# Two helices against a CdiI immunity protein: a minibinder, substitution by substitution

The target is a CdiI immunity protein domain-containing protein from Calidithermus.

Target sequence: MDKTEFPLFHSFVTTWFSEGMDFSELDSVADEMAHSVRQQTKKDFLREVELMLEARDWKTVGEFVKEHGRRRLSPERLEQMLLTIKKHLEIGIRNHENIFGLD

Starting design, an 87-residue minibinder: PTLERLAGEKEYFDQNLQLFVDASEARIRRARARLEEMGRRYGEGSEEYRKAARKLAYLKGQLVNVTPYAKAEFDEFMREELEKLAQ

Everything below, the structures as well as the binding outcomes, is computed from models of the two proteins together; none of it has been measured.

## 1. R5N, A23T and K55F

What happens when two positively charged side chains and a small one are replaced together? Predicted binding is much weaker, and the starting design stays as the reference. In helix 1, the binder's R5 packs on the target's F100 and forms a salt bridge with D103, while A23 only grazes E32. In helix 2, K55 pairs with D22 and E25 and hydrogen-bonds to the backbone of G20. Asparagine and phenylalanine cannot keep those charge pairs, which may contribute. The variant's modelled interface is too uncertain to read, so no single substitution can be blamed.

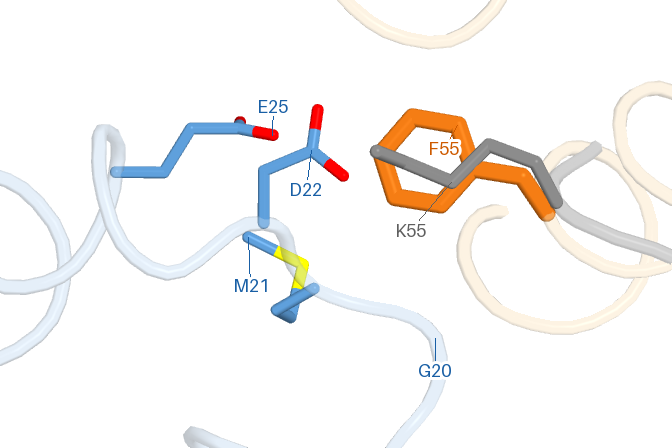
K55F, laid onto the reference's pose, with target residues G20, M21, D22 and E25; the old side chain is gray, the new one orange and the target's residues blue. In every panel, a dashed line is a polar contact in that particular model; some don't hold up in repeat predictions, and the text doesn't count them.

## 2. E80D

Near the end of helix 2, the binder's E80 forms a salt bridge with the target's R38. Does a shorter acid serve as well? Predicted binding is stronger, so E80D is carried forward into the new reference. The contacts don't explain this: D80 keeps the negative charge, but has no steady contact with the target in the model, and the salt bridge is gone.

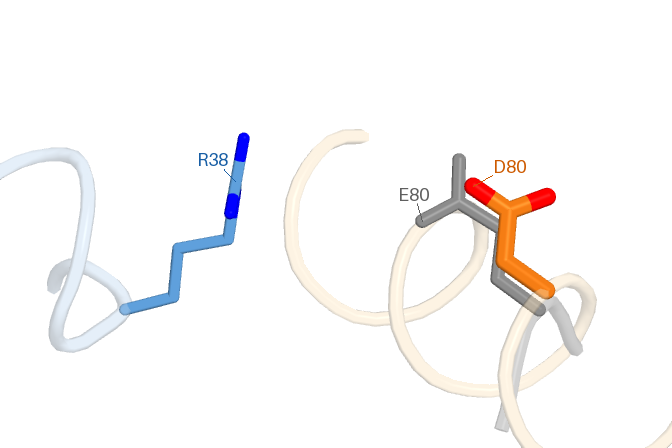
E80D beside target residue R38.

## 3. E9N, F13M and Y69V

Can the binder trade an acid and two aromatics for a smaller polar residue and two aliphatic ones? The predicted effect is strongly negative, and the reference is unchanged. On helix 1, E9 hydrogen-bonds to the target's H96 and packs on F100, and F13 lightly touches S36. Y69, on helix 2, has no steady contact. Losing E9's negative charge near H96 could matter, but the new pose is unreliable and the three substitutions are not separated.

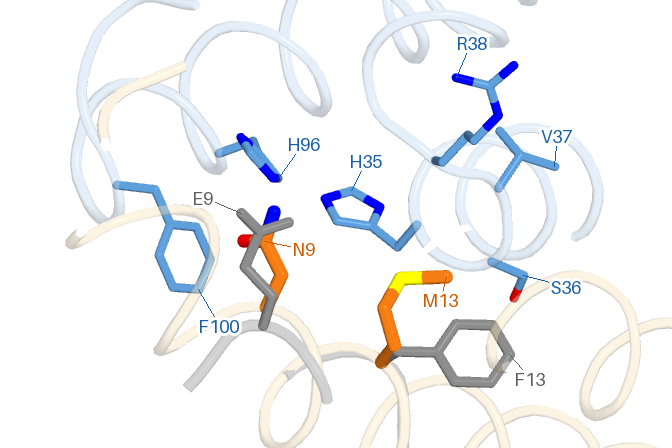
E9N and F13M, laid onto the reference's pose, with target residues H35, S36, V37, R38, H96 and F100.

## 4. F13L, L17I and E73R

How does the interface take two modest hydrophobic swaps on helix 1 alongside a charge reversal on helix 2? This set is predicted to weaken binding severely, and none of it is kept. F13 and L17 make only slight contact with the target's S36. E73 does more: it packs on R38, hydrogen-bonds to that residue's backbone and also hydrogen-bonds to T41. Arginine would bring positive charge next to the positively charged R38, a plausible source of trouble, though the variant's interface can't be read with confidence.

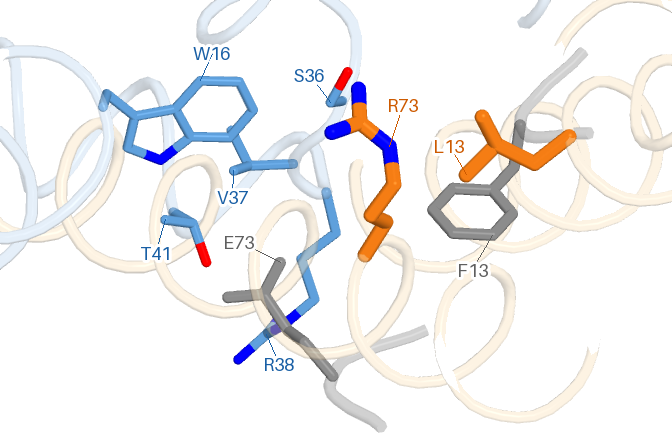
E73R and F13L, laid onto the reference's pose, with target residues W16, S36, V37, R38 and T41.

## 5. A57E and Q62H

What if helix 2 gains an acid at position 57 and an aromatic ring at position 62? Predicted binding is much stronger, and both substitutions join the reference. Q62 hydrogen-bonds to the backbone of the target's W16. H62 keeps that bond, adds one to the backbone of T15, and packs on M21. E57, like A57 before it, has no steady contact. Nearby, the binder's L59 now packs on M21 and Y69 hydrogen-bonds to S11, while K55 loses its salt bridge with E25 and Y58 its bond to the backbone of T15. The larger ring at 62 probably helps, but A57E was never tested alone.

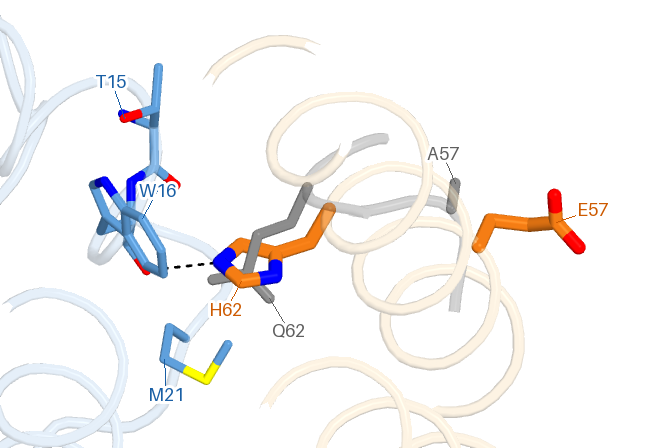
Q62H and A57E with target residues T15, W16 and M21.

## 6. L17E

L17 sits on helix 1 and only brushes the target's S36. Does it matter if it becomes charged? It does: predicted binding is much weaker, and L17 stays. E17 has no steady target contact, yet so little was there to lose that the contacts alone hardly account for the drop. One inference is that this position needs a nonpolar side chain, perhaps for the binder's own packing.

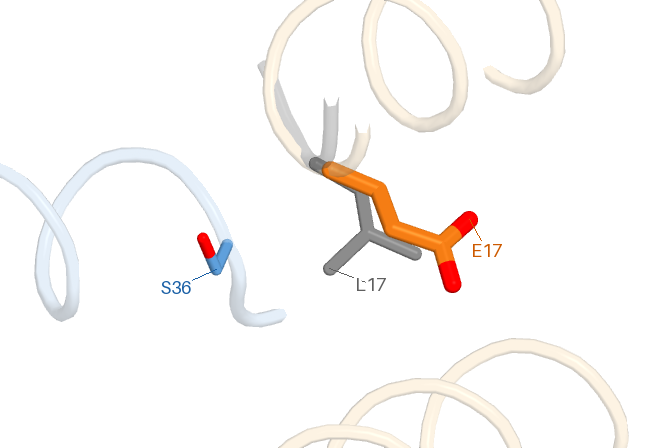
L17E beside target residue S36.

## 7. S24N and A70L

Would a longer polar side chain on helix 1 and a larger hydrophobic one on helix 2 add useful contacts? There is no appreciable change in predicted binding, so the reference stands. N24 gains a hydrogen bond to the target's E32, and L70 packs on W16, S36 and V37, where A70 merely touched S36. Against that, Y58 loses its bond to the backbone of S18, H62 its bond to the backbone of W16, and Y69 its bond to S11. Gains and losses may simply offset each other.

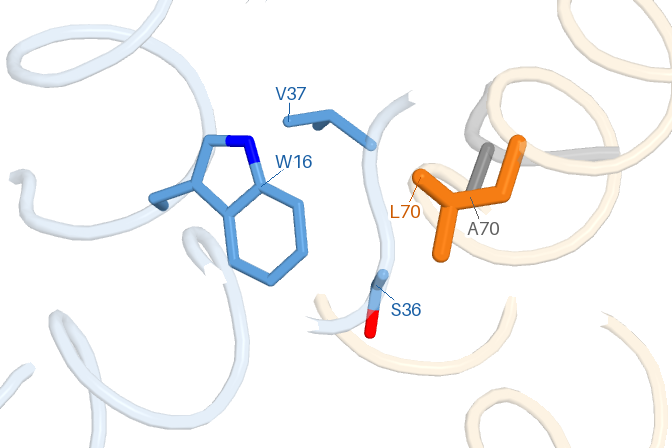
A70L, from the design that also carries S24N, with target residues W16, S36 and V37.

## 8. A70L

And what does the leucine do by itself? Predicted binding is again about level with the reference, which is kept. L70 packs on the target's W16, S36 and V37 as before, and N16 picks up a hydrogen bond to the backbone of H35. H62 now packs on W16 but gives up its hydrogen bond to that residue's backbone. Extra hydrophobic contact here seems tolerated rather than decisive.

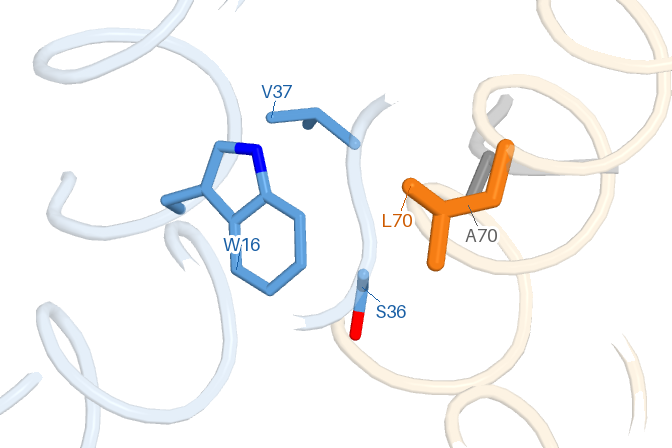
A70L as a single substitution, with target residues W16, S36 and V37.

## 9. Y12S

Y12, on helix 1, packs on the target's H96, I99 and F100. Can a small polar residue stand in? Predicted binding falls sharply, and Y12 is retained. Serine has no ring and far less surface to offer this largely hydrophobic patch, which is a likely reason. The model of the variant is too uncertain to show what S12 does instead.

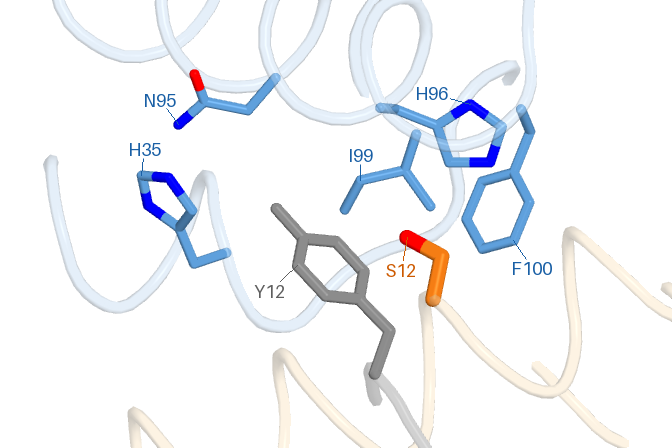
Y12S with target residues H35, N95, H96, I99 and F100.

## 10. R5S

With its ring-packing and its salt bridge to the target's D103, how much does R5 contribute? Little, it appears: the design is predicted to bind about as well as the reference, which is not replaced. S5 just grazes F100 and the salt bridge disappears. Elsewhere, E9 packs on H96, and D80 forms a salt bridge with R38, which may compensate.

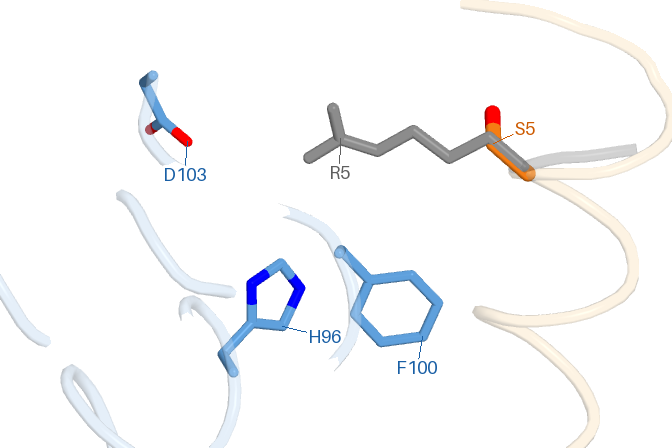
R5S with target residues H96, F100 and D103.

## 11. Y12R, H62F and V66F

Here a charge replaces the tyrosine on helix 1 while helix 2 gains two phenylalanines. Do the new rings make up for the old one? Not in the prediction: binding is much weaker, and the reference remains. Y12 packs on the target's H96, I99 and F100; H62 packs on M21 and bonds to the backbone of T15 and W16; V66 packs on T15 and W16. The replacement contacts can't be read reliably. Loss of the ring at 12 is a reasonable suspect, given Y12S, but the other two remain untested on their own here.

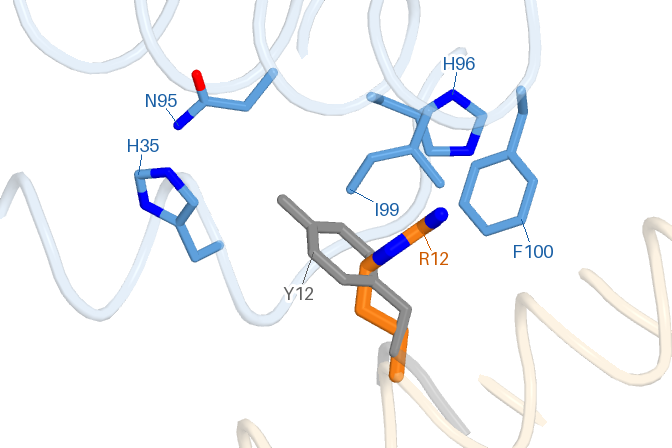
Y12R, laid onto the reference's pose, with target residues H35, N95, H96, I99 and F100.

## 12. R5K, Y12S and F77W

Can a conserved charge at 5 and a bigger aromatic at 77 support a serine at 12? Predicted binding is again far weaker, and nothing carries over. K5 still packs on the target's F100 but loses the salt bridge with D103. W77 packs on R38, as F77 did. S12 keeps contact with F100 but not with H96 or I99, and N16's new bond to the backbone of H35 doesn't rescue the design. Y12S alone gave a similarly large loss, so it could account for this one.

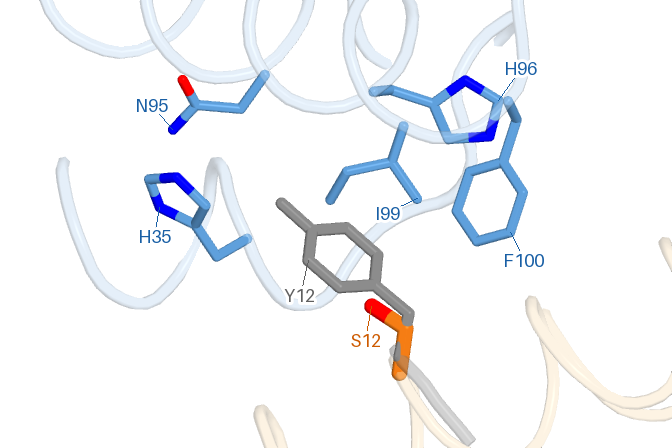
Y12S, from the design that also carries R5K and F77W, with target residues H35, N95, H96, I99 and F100.

## 13. A70Y and E73T

What if position 70 receives a large aromatic while E73 loses its acid? The predicted effect is strongly negative, and both substitutions are dropped. Y70 looks busy, with hydrogen bonds to the target's S11 and W16 and packing on W16 and V37. T73, however, has no steady contact, whereas E73 packs on V37 and T41 and hydrogen-bonds to T41 and the backbone of R38. The lost acid near R38 may outweigh the new ring, though the pair was not split.

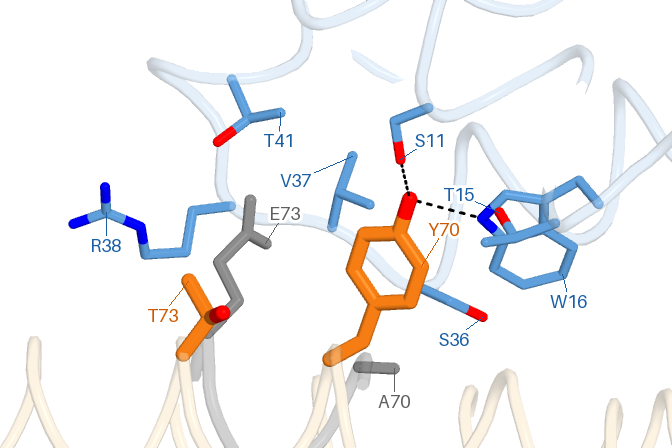
A70Y and E73T with target residues S11, T15, W16, S36, V37, R38 and T41.

## 14. L17V

Does position 17 accept a slightly smaller hydrophobic side chain? Yes, with no appreciable change in predicted binding, and the reference keeps its leucine. V17 touches the target's S36 as lightly as L17 does, and N16 gains a bond to the backbone of H35. Valine remains nonpolar, in contrast to the glutamate tried earlier.

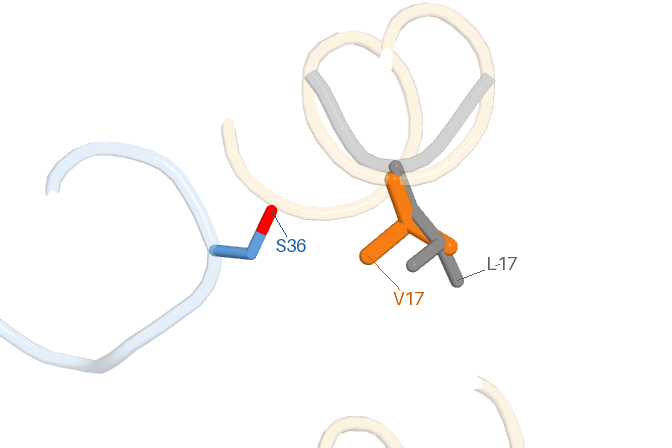
L17V beside target residue S36.

## 15. H62F, P68E and A70L

Three positions along helix 2 change together: is a phenylalanine at 62 worth the histidine's hydrogen bonds? This combination is predicted to strengthen binding, and all three substitutions enter the reference. F62 gives up the bonds to the backbone of the target's T15 and W16, but packs on both W16 and M21. L70 packs on W16, S36 and V37, while E68, like P68, has no steady contact. Y58 and Y69 each lose a hydrogen bond, and N16 gains one. A70L alone made no clear difference, so the improvement probably depends on H62F, P68E or the combination.

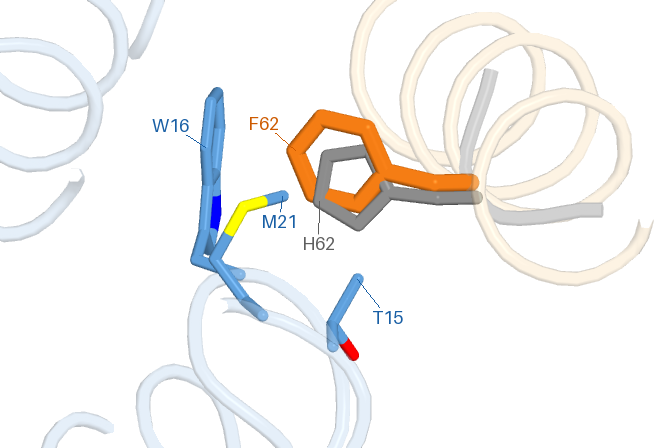
H62F with target residues T15, W16 and M21.

## 16. N16T and Y69M

Are the amide at 16 and the tyrosine at 69 replaceable? Predicted binding holds about steady, and the reference is unchanged. T16 reproduces N16's contacts with the target's H35, including the hydrogen bond to its backbone. M69 packs on T15 and W16, where Y69 only skimmed S11, W16 and V37. E73 loses its packing on V37, with no evident penalty.

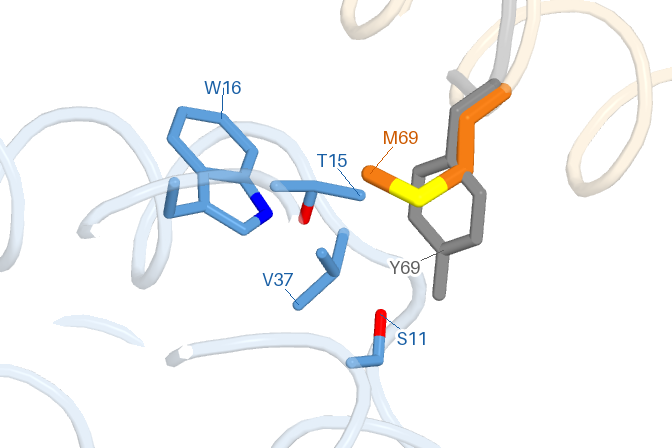
Y69M with target residues S11, T15, W16 and V37.

## 17. K55S

K55 forms a salt bridge with the target's D22 and hydrogen-bonds to the backbone of G20. What if both go? Predicted binding barely moves, and the lysine stays in the reference. S55 has no steady contact, so this polar link at the edge of helix 2 appears dispensable in the prediction.

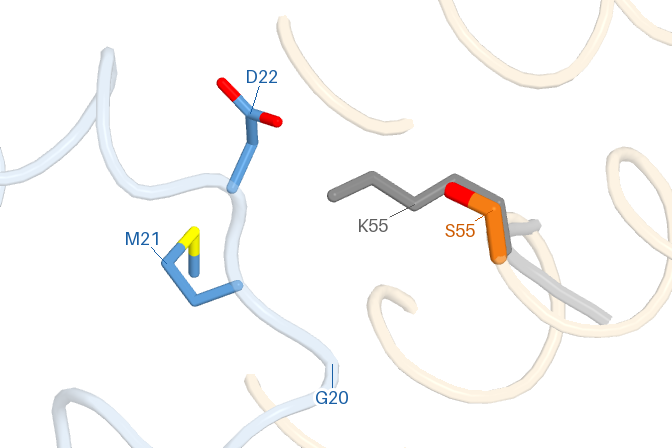
K55S with target residues G20, M21 and D22.

## 18. R5E and L19R

Can R5's charge be reversed opposite the target's D103, with a new arginine at 19? The predicted effect is close to neutral, and the reference stands. E5 barely reaches F100 and the salt bridge is lost; neither L19 nor R19 has steady contact. Two like charges near each other might be expected to hurt, but no clear cost appears.

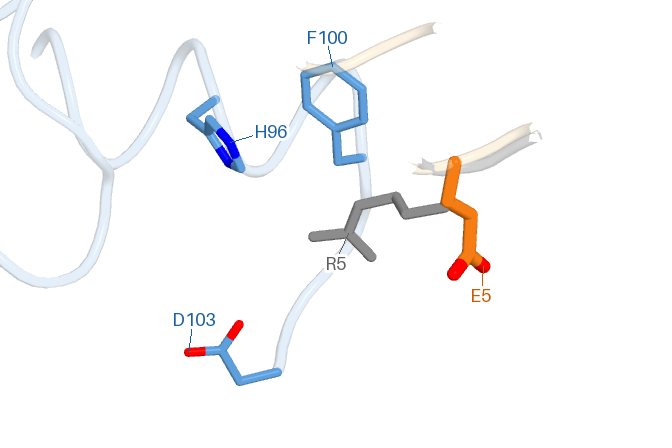
R5E with target residues H96, F100 and D103.

## 19. K71Q

Does removing a positive charge from helix 2, away from the target, change anything? Predicted binding is essentially the same, and K71 is kept. Neither side chain has steady contact with the target, which fits the small effect.

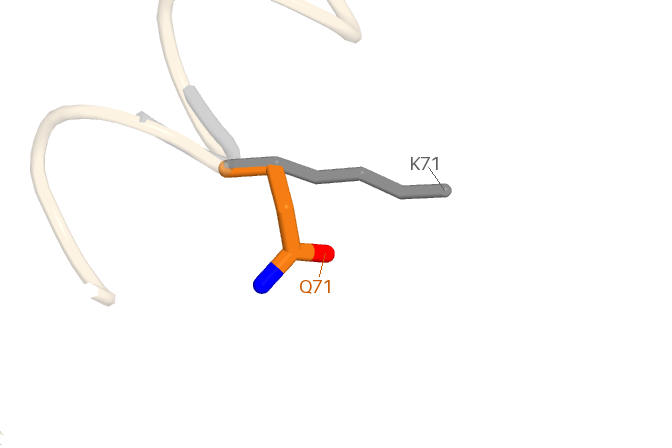
K71Q, with no target residue close enough to be drawn.

## The final design

The best design overall is the reference set by H62F, P68E and A70L. Relative to the start, it carries A57E, Q62F, P68E, A70L and E80D, and its predicted binding is much stronger.

Final design: PTLERLAGEKEYFDQNLQLFVDASEARIRRARARLEEMGRRYGEGSEEYRKAARKLEYLKGFLVNVTEYLKAEFDEFMRDELEKLAQ

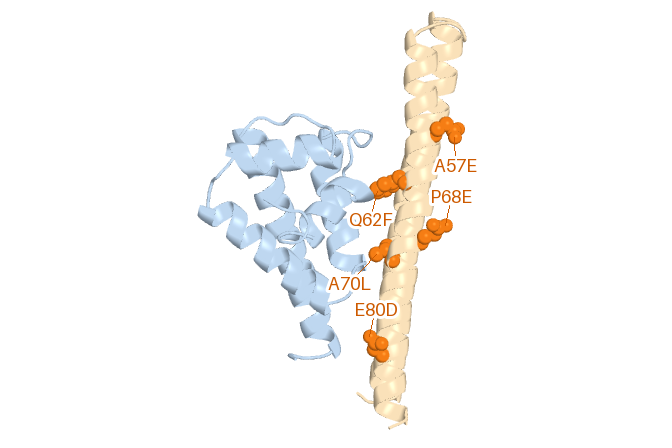
The whole final complex, with the target pale blue, the binder pale orange, and the side chains that differ from the start shown as orange spheres.

## What this target wants from a binder

The predictions favor an aromatic side chain at position 12, set against the target's H96, I99 and F100. Every design that lost Y12 fared much worse, including the one where nothing else changed. Position 17 calls for a nonpolar residue: valine is tolerated and glutamate is not, while isoleucine was tried only in a failing combination.

On helix 2, the favored pattern is hydrophobic surface facing the target's W16 and M21. Phenylalanine at 62 appears in the best design, alongside V66 and L70, but its benefit was never isolated, and L70 adds little by itself. An acid at 73 is the cautious choice near R38 and T41, since both designs that replaced it did badly, each with other changes present. At 80, aspartate is predicted to beat glutamate for reasons the contacts don't reveal.

The charged links at the edges look less important. R5 can become serine, and K55 can too, with little predicted cost, despite their salt bridges to D103 and D22. The main things to avoid are losing the ring at 12 and placing a charge at 17. It is also unwise to judge a substitution by its contact list alone: A70Y gained contacts in a design that fared much worse, and E80D lost its salt bridge in one that improved.